Design review of a minibinder against a gammaproteobacterial carrier domain

An isoleucine near the start of a helix, closely followed by a glutamate on the same face, marks this site on a carrier domain-containing protein from Gammaproteobacteria. The binder is a helical miniprotein of 94 residues. Every structure here is computed, and every verdict on binding comes from a calculation on the modelled interface, with nothing measured.

Target sequence: MWCNHVIIKINHREEFMDTLIELLTNTFGIDESEINRYKTLEDMGLDSICIVELQVEIERKFSKKDGSLTLINTDTLDNILMKLDDI

Starting binder: SNDEARDARLVAIIREILRGVIALLDELRRRVNNGDLIARIVEDIIDQILEGFEEAEDVIDEIKDPDAKDQYRAAVRILKNRLRQLEERIAALQ

That isoleucine is target I49, and the glutamate is E53. In the starting model, R15, L18, R19 and I22 of binder helix 1 gather around I49, while the two arginines also pair with target E53 and D47, respectively. Binder helix 3 runs along the rest of the site, meeting target E53, Q55, V56, R60 and the loop residue D66. Each design is compared with the parent sequence, meaning the best one found up to that point. Substitutions always refer to the binder.

Design 1. R15F+D67N changes an arginine that lies against target I49 and forms a salt bridge with E53, along with an aspartate that only grazes target R60. The calculation strongly disfavors the pair. No reliable complex emerges, so there are no new contacts to read. Phenylalanine could cover an isoleucine but cannot pair with a glutamate, which makes position 15 the likelier cause, although this design alone cannot separate the two.

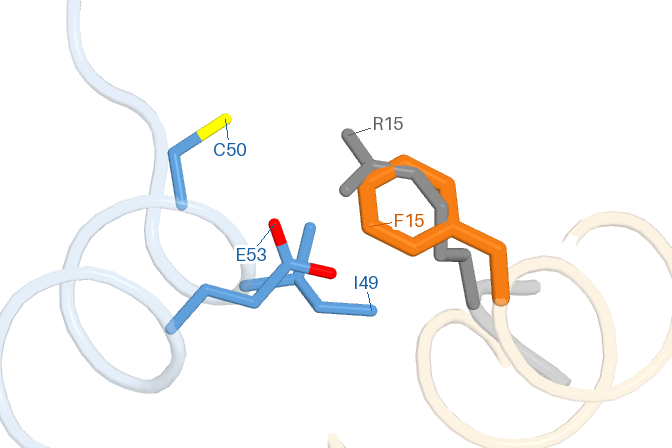
R15F is shown near target I49, C50 and E53, with the old side chain in gray, the new one in orange and target residues in blue. Dashes in these pictures mark polar contacts in a single prediction; the discussion ignores those that don't recur across predictions.

Design 2. D67N is now made alone, removing the charge from the helix 3 residue that brushes target R60. Predicted affinity is essentially unchanged. The asparagine keeps the same marginal contact, so this charge seems to contribute little. By inference, R15F accounts for the loss in design 1.

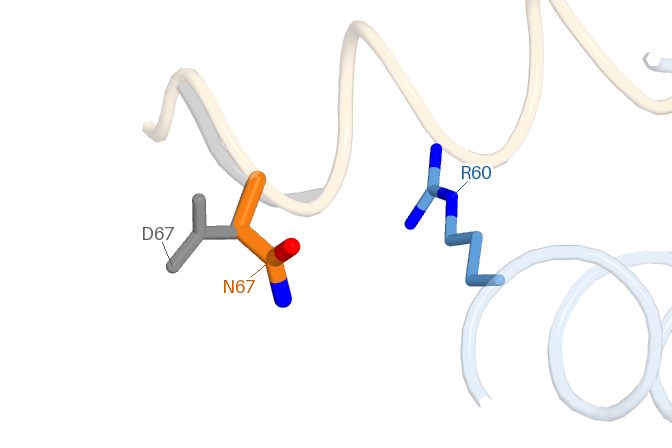
D67N is shown beside target R60.

Design 3. L18R+L79K replaces two leucines, the first resting on target I49 and the second at the fringe of target V52. This design is predicted to bind far more weakly, and the model cannot place it with confidence. Both substitutions bring a charge toward aliphatic surface, where shedding water is costly, and either might also disturb the packing between binder helices. Their shares of the loss are unknown.

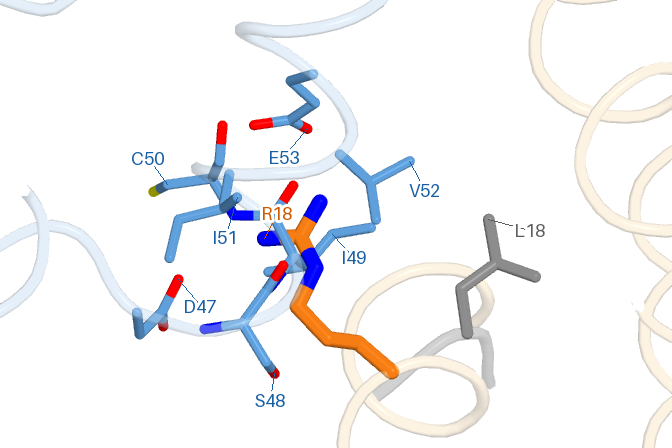
L18R is shown near target I49 and its neighbors, with the variant laid onto the parent's pose.

Design 4. I22K puts a lysine in place of the helix 1 isoleucine that sits against target S48 and I49. Predicted affinity falls steeply, and no dependable binding mode is found. As a single substitution, it points clearly to position 22. A branched hydrocarbon probably suits this spot because it covers the target closely without burying a charge that lacks a partner.

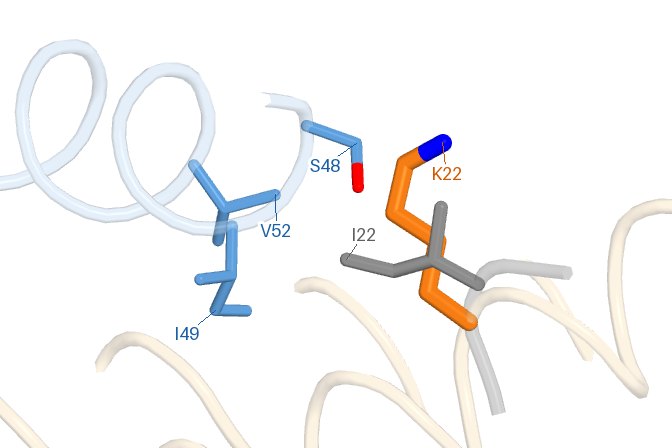
I22K is shown with target S48, I49 and V52.

Design 5. R19Y exchanges the arginine that bridges to target D47 and leans on I49 for an aromatic residue. The result is heavily disfavored by the calculation, which leaves the position of the binder uncertain. Tyrosine can donate a hydrogen bond, but it has neither the charge nor the flexibility of arginine. Loss of the D47 pairing is a plausible cause, and a poor fit of the ring may add to it.

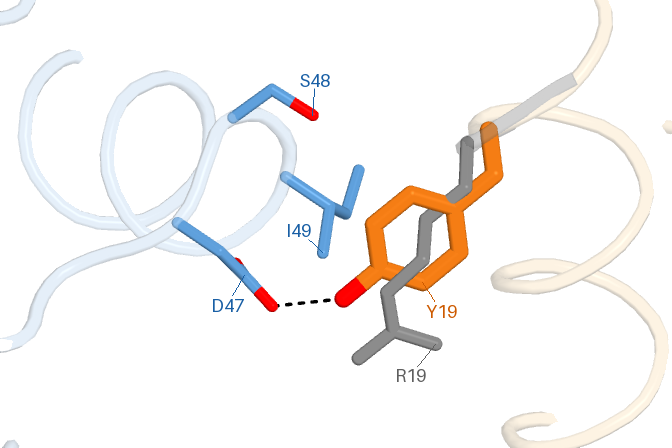
R19Y is shown with target D47, S48 and I49.

Design 6. Y72K+A75W alters two helix 3 positions: the tyrosine lies against target E53 and hydrogen bonds to it, and the alanine lightly touches target V52 and V56. Predicted affinity is much lower, with no trustworthy arrangement of the two chains. Lysine could in principle pair with E53, but it gives up the flat surface of the ring. Tryptophan may be too large for the space over the valines. Either explanation, or both, could hold.

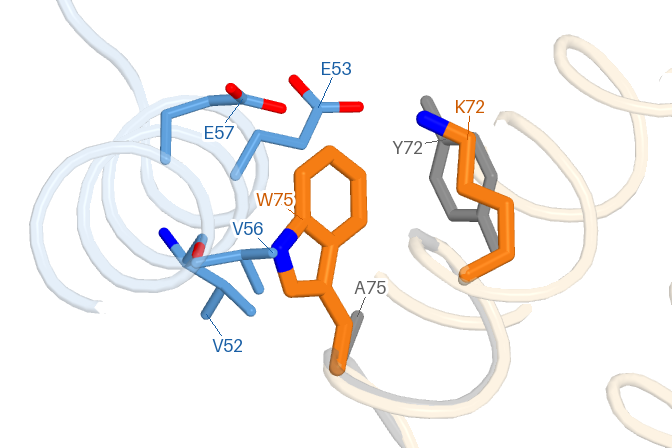
Y72K+A75W is shown near target V52, E53, V56 and E57, with the variant laid onto the parent's pose.

Design 7. R31L replaces a helix 1 arginine that has no persistent contact with the target. The design is predicted to bind more tightly and becomes the parent sequence. The leucine makes no lasting target contact either, so the interface does not explain the gain. An effect on the binder's own helix packing is possible but unproven.

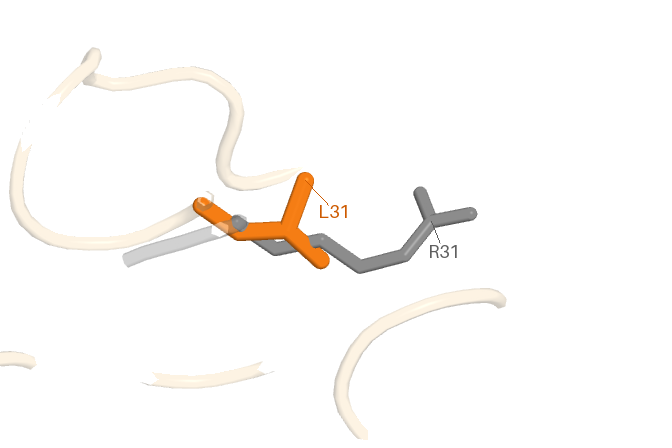
R31L is shown with no target residue close enough to be drawn.

Design 8. R82I removes a helix 3 arginine that hydrogen bonds to target Q55. Against the new parent sequence, predicted affinity drops sharply. A complex is still modelled, but the isoleucine has no stable contact with the target. The position appears to need a long side chain with a donor at its tip, and isoleucine offers neither the reach nor the donor.

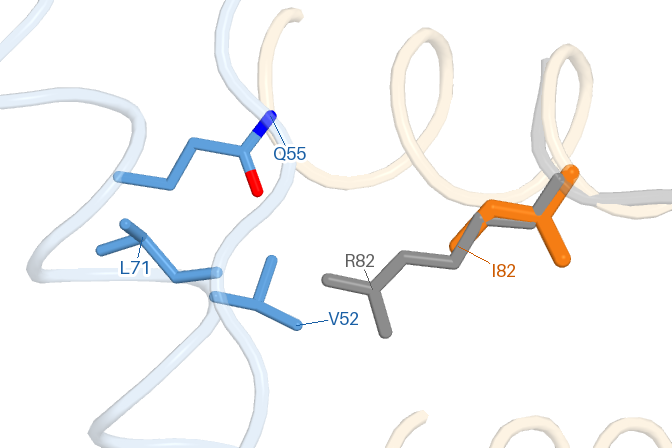
R82I is shown with target V52, Q55 and L71.

Design 9. D70N+R82I combines the removal of that Q55 partner with a change at binder D70, which makes a backbone hydrogen bond with target R60. The calculation again disfavors the design by a wide margin, and this time it settles on no convincing complex. R82I already causes a large loss alone, so little can be concluded about D70N.

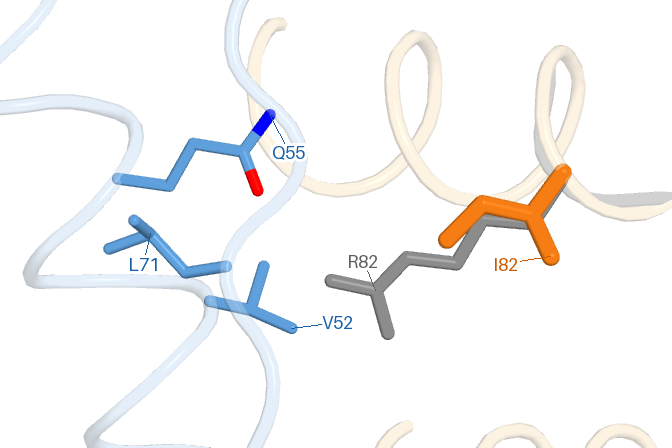
R82I is shown near target V52, Q55 and L71, with the variant laid onto the parent's pose.

Design 10. R19Y+I22F places two aromatic rings on helix 1. In the parent sequence, binder R19 pairs with target D47, and binder I22 contacts target S48, I49 and V52. Binding is predicted to be much weaker, and the docking is unresolved. R19Y was enough for such a result in design 5, so whether position 22 accepts phenylalanine remains open.

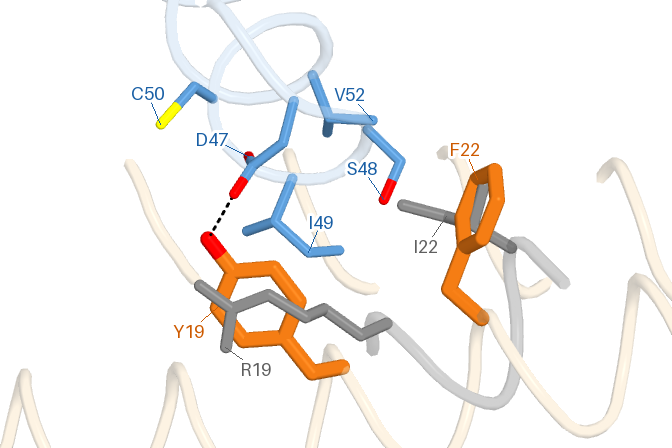
R19Y+I22F is shown with target D47, S48, I49 and V52.

Design 11. D70Y puts a large ring at the position that makes the backbone hydrogen bond with target R60. The calculation has no clear preference, and the parent sequence stays. The tyrosine lies against R60 and hydrogen bonds to target D66, while binder D67 picks up a salt bridge with R60. These contacts may simply offset what is lost, a reminder that added contacts need not raise predicted affinity.

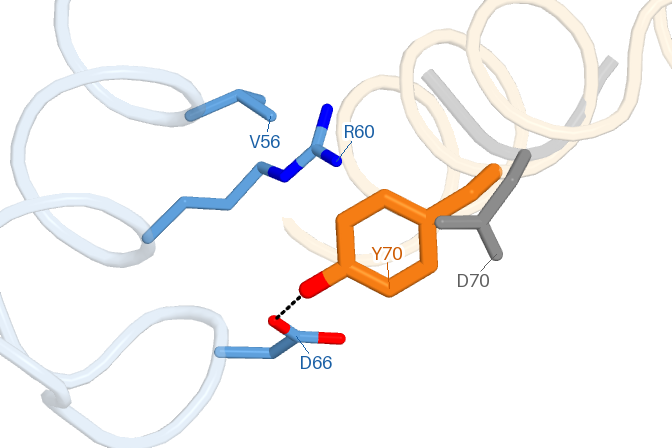
D70Y is shown with target V56, R60 and D66.

Design 12. I78V+N81A shortens two helix 3 side chains. The isoleucine rests on target Q55 and V56, and the asparagine skims the target loop at D66 and G67. Predicted affinity is higher, and both substitutions are carried forward. The valine now meets target V52 and Q55, the alanine lightly contacts G67, and binder R77 gains packing against target D66. Smaller side chains may let the helix seat more closely, and alanine also favors helical structure more than asparagine does. Neither substitution is tested alone, so the credit belongs to the pair.

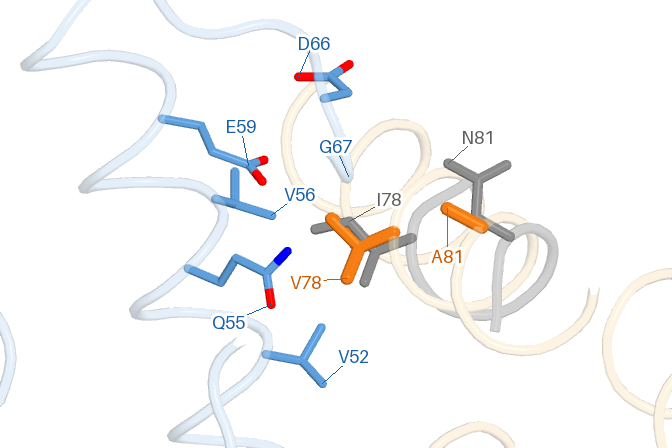
I78V+N81A is shown with target V52, Q55, V56, D66 and G67.

Design 13. Q71F replaces a glutamine that sits loosely among target E53, V56, E57 and R60. The calculation favors this design, which takes over as the parent sequence. The phenylalanine fits against E53, V56 and E57, turning glancing contacts into firm ones. The ring probably covers the valine and the methylene groups of the glutamates, showing how an acidic stretch of helix can still offer nonpolar surface.

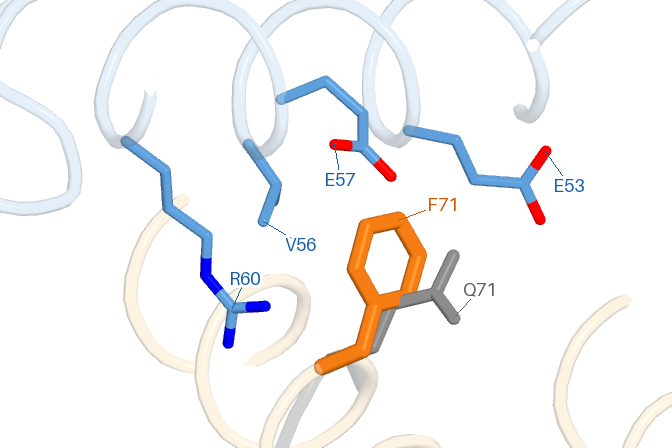
Q71F is shown with target E53, V56, E57 and R60.

Design 14. D70S shortens and neutralizes an aspartate that, in the current parent sequence, makes both a backbone hydrogen bond and a salt bridge with target R60. Predicted affinity holds about level, and the substitution is not kept. Serine preserves the backbone interaction and forms a hydrogen bond in place of the salt bridge. Since tyrosine is also tolerated here, the negative charge appears dispensable.

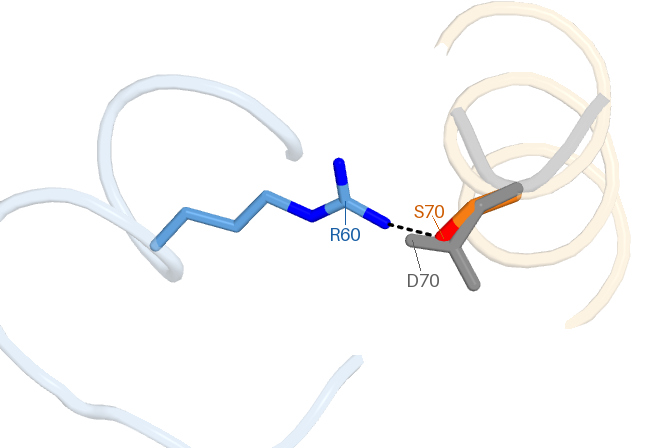
D70S is shown beside target R60.

Design 15. R15N puts a short, neutral amide where the arginine covers target I49 and pairs with E53. The design is predicted to bind far more weakly. The asparagine only just reaches those residues, and binder Y72 also loses its packing against E53. Together with design 1, this suggests that neither bulk nor polarity is enough at position 15. Arginine supplies length and charge, and may also hold E53 where the tyrosine can meet it.

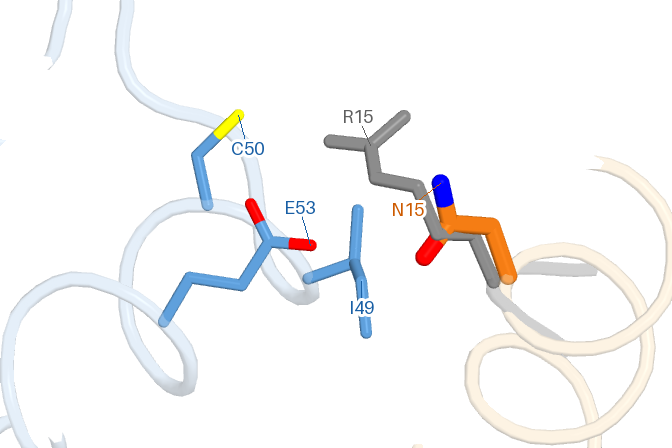
R15N is shown with target I49, C50 and E53.

Design 16. V78T+R82S introduces two small hydroxyl-bearing residues. The valine lies against target V52 and Q55, and the arginine hydrogen bonds to Q55 and to the backbone of target L71. Predicted affinity is lower, so the parent sequence stands. The threonine makes only faint contacts with target Q55, V56, E59 and G67, and the serine keeps no regular contact at all. Losing the arginine's reach fits design 8, though a polar group at position 78 may also contribute.

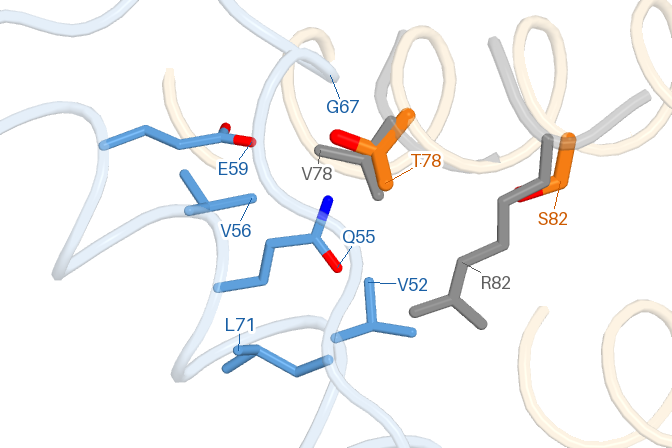
V78T+R82S is shown with target V52, Q55, V56, E59, G67 and L71.

The best design overall is design 13, which carries R31L+Q71F+I78V+N81A. Its predicted affinity is far higher than that of the starting binder, and its interface is modelled with confidence.

Final binder: SNDEARDARLVAIIREILRGVIALLDELRRLVNNGDLIARIVEDIIDQILEGFEEAEDVIDEIKDPDAKDFYRAAVRVLKARLRQLEERIAALQ

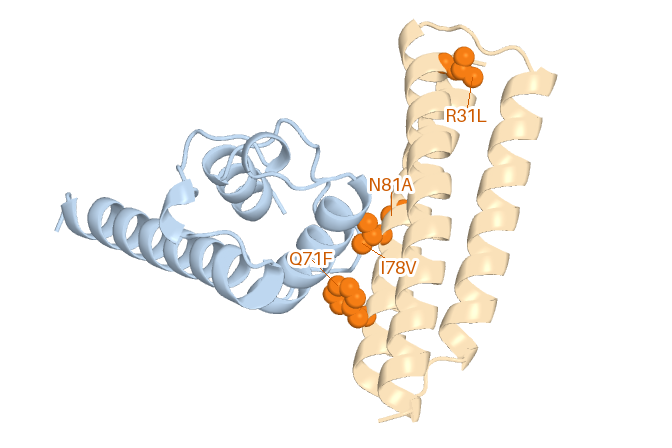
The final complex is shown with the target in pale blue, the binder in pale orange and the side chains that differ from the start as orange spheres.

The predictions favor a binder that covers target I49 with aliphatic side chains and reaches the surrounding polar groups with arginines. Single substitutions support I22 against target S48, I49 and V52, R15 against E53, R19 against D47, and R82 against Q55 and the L71 backbone. Binder L18, Y72 and L79 also belong to the interface, but are tested only in paired substitutions.

Along helix 3, the calculation prefers phenylalanine at binder position 71, over target V56 and its neighboring glutamates. It also prefers the small nonpolar pair V78 and A81, with binder R77 bridging to target D66. Binder positions 67 and 70 tolerate the single changes tried, and L31 is favored for reasons the contacts do not reveal. The changes to avoid, on these predictions, are a positive charge at position 22 and short or aromatic replacements for the arginines at 15, 19 and 82. Charges at 18 and 79, and Y72K with a bulky residue at 75, are disfavored in the combinations tried.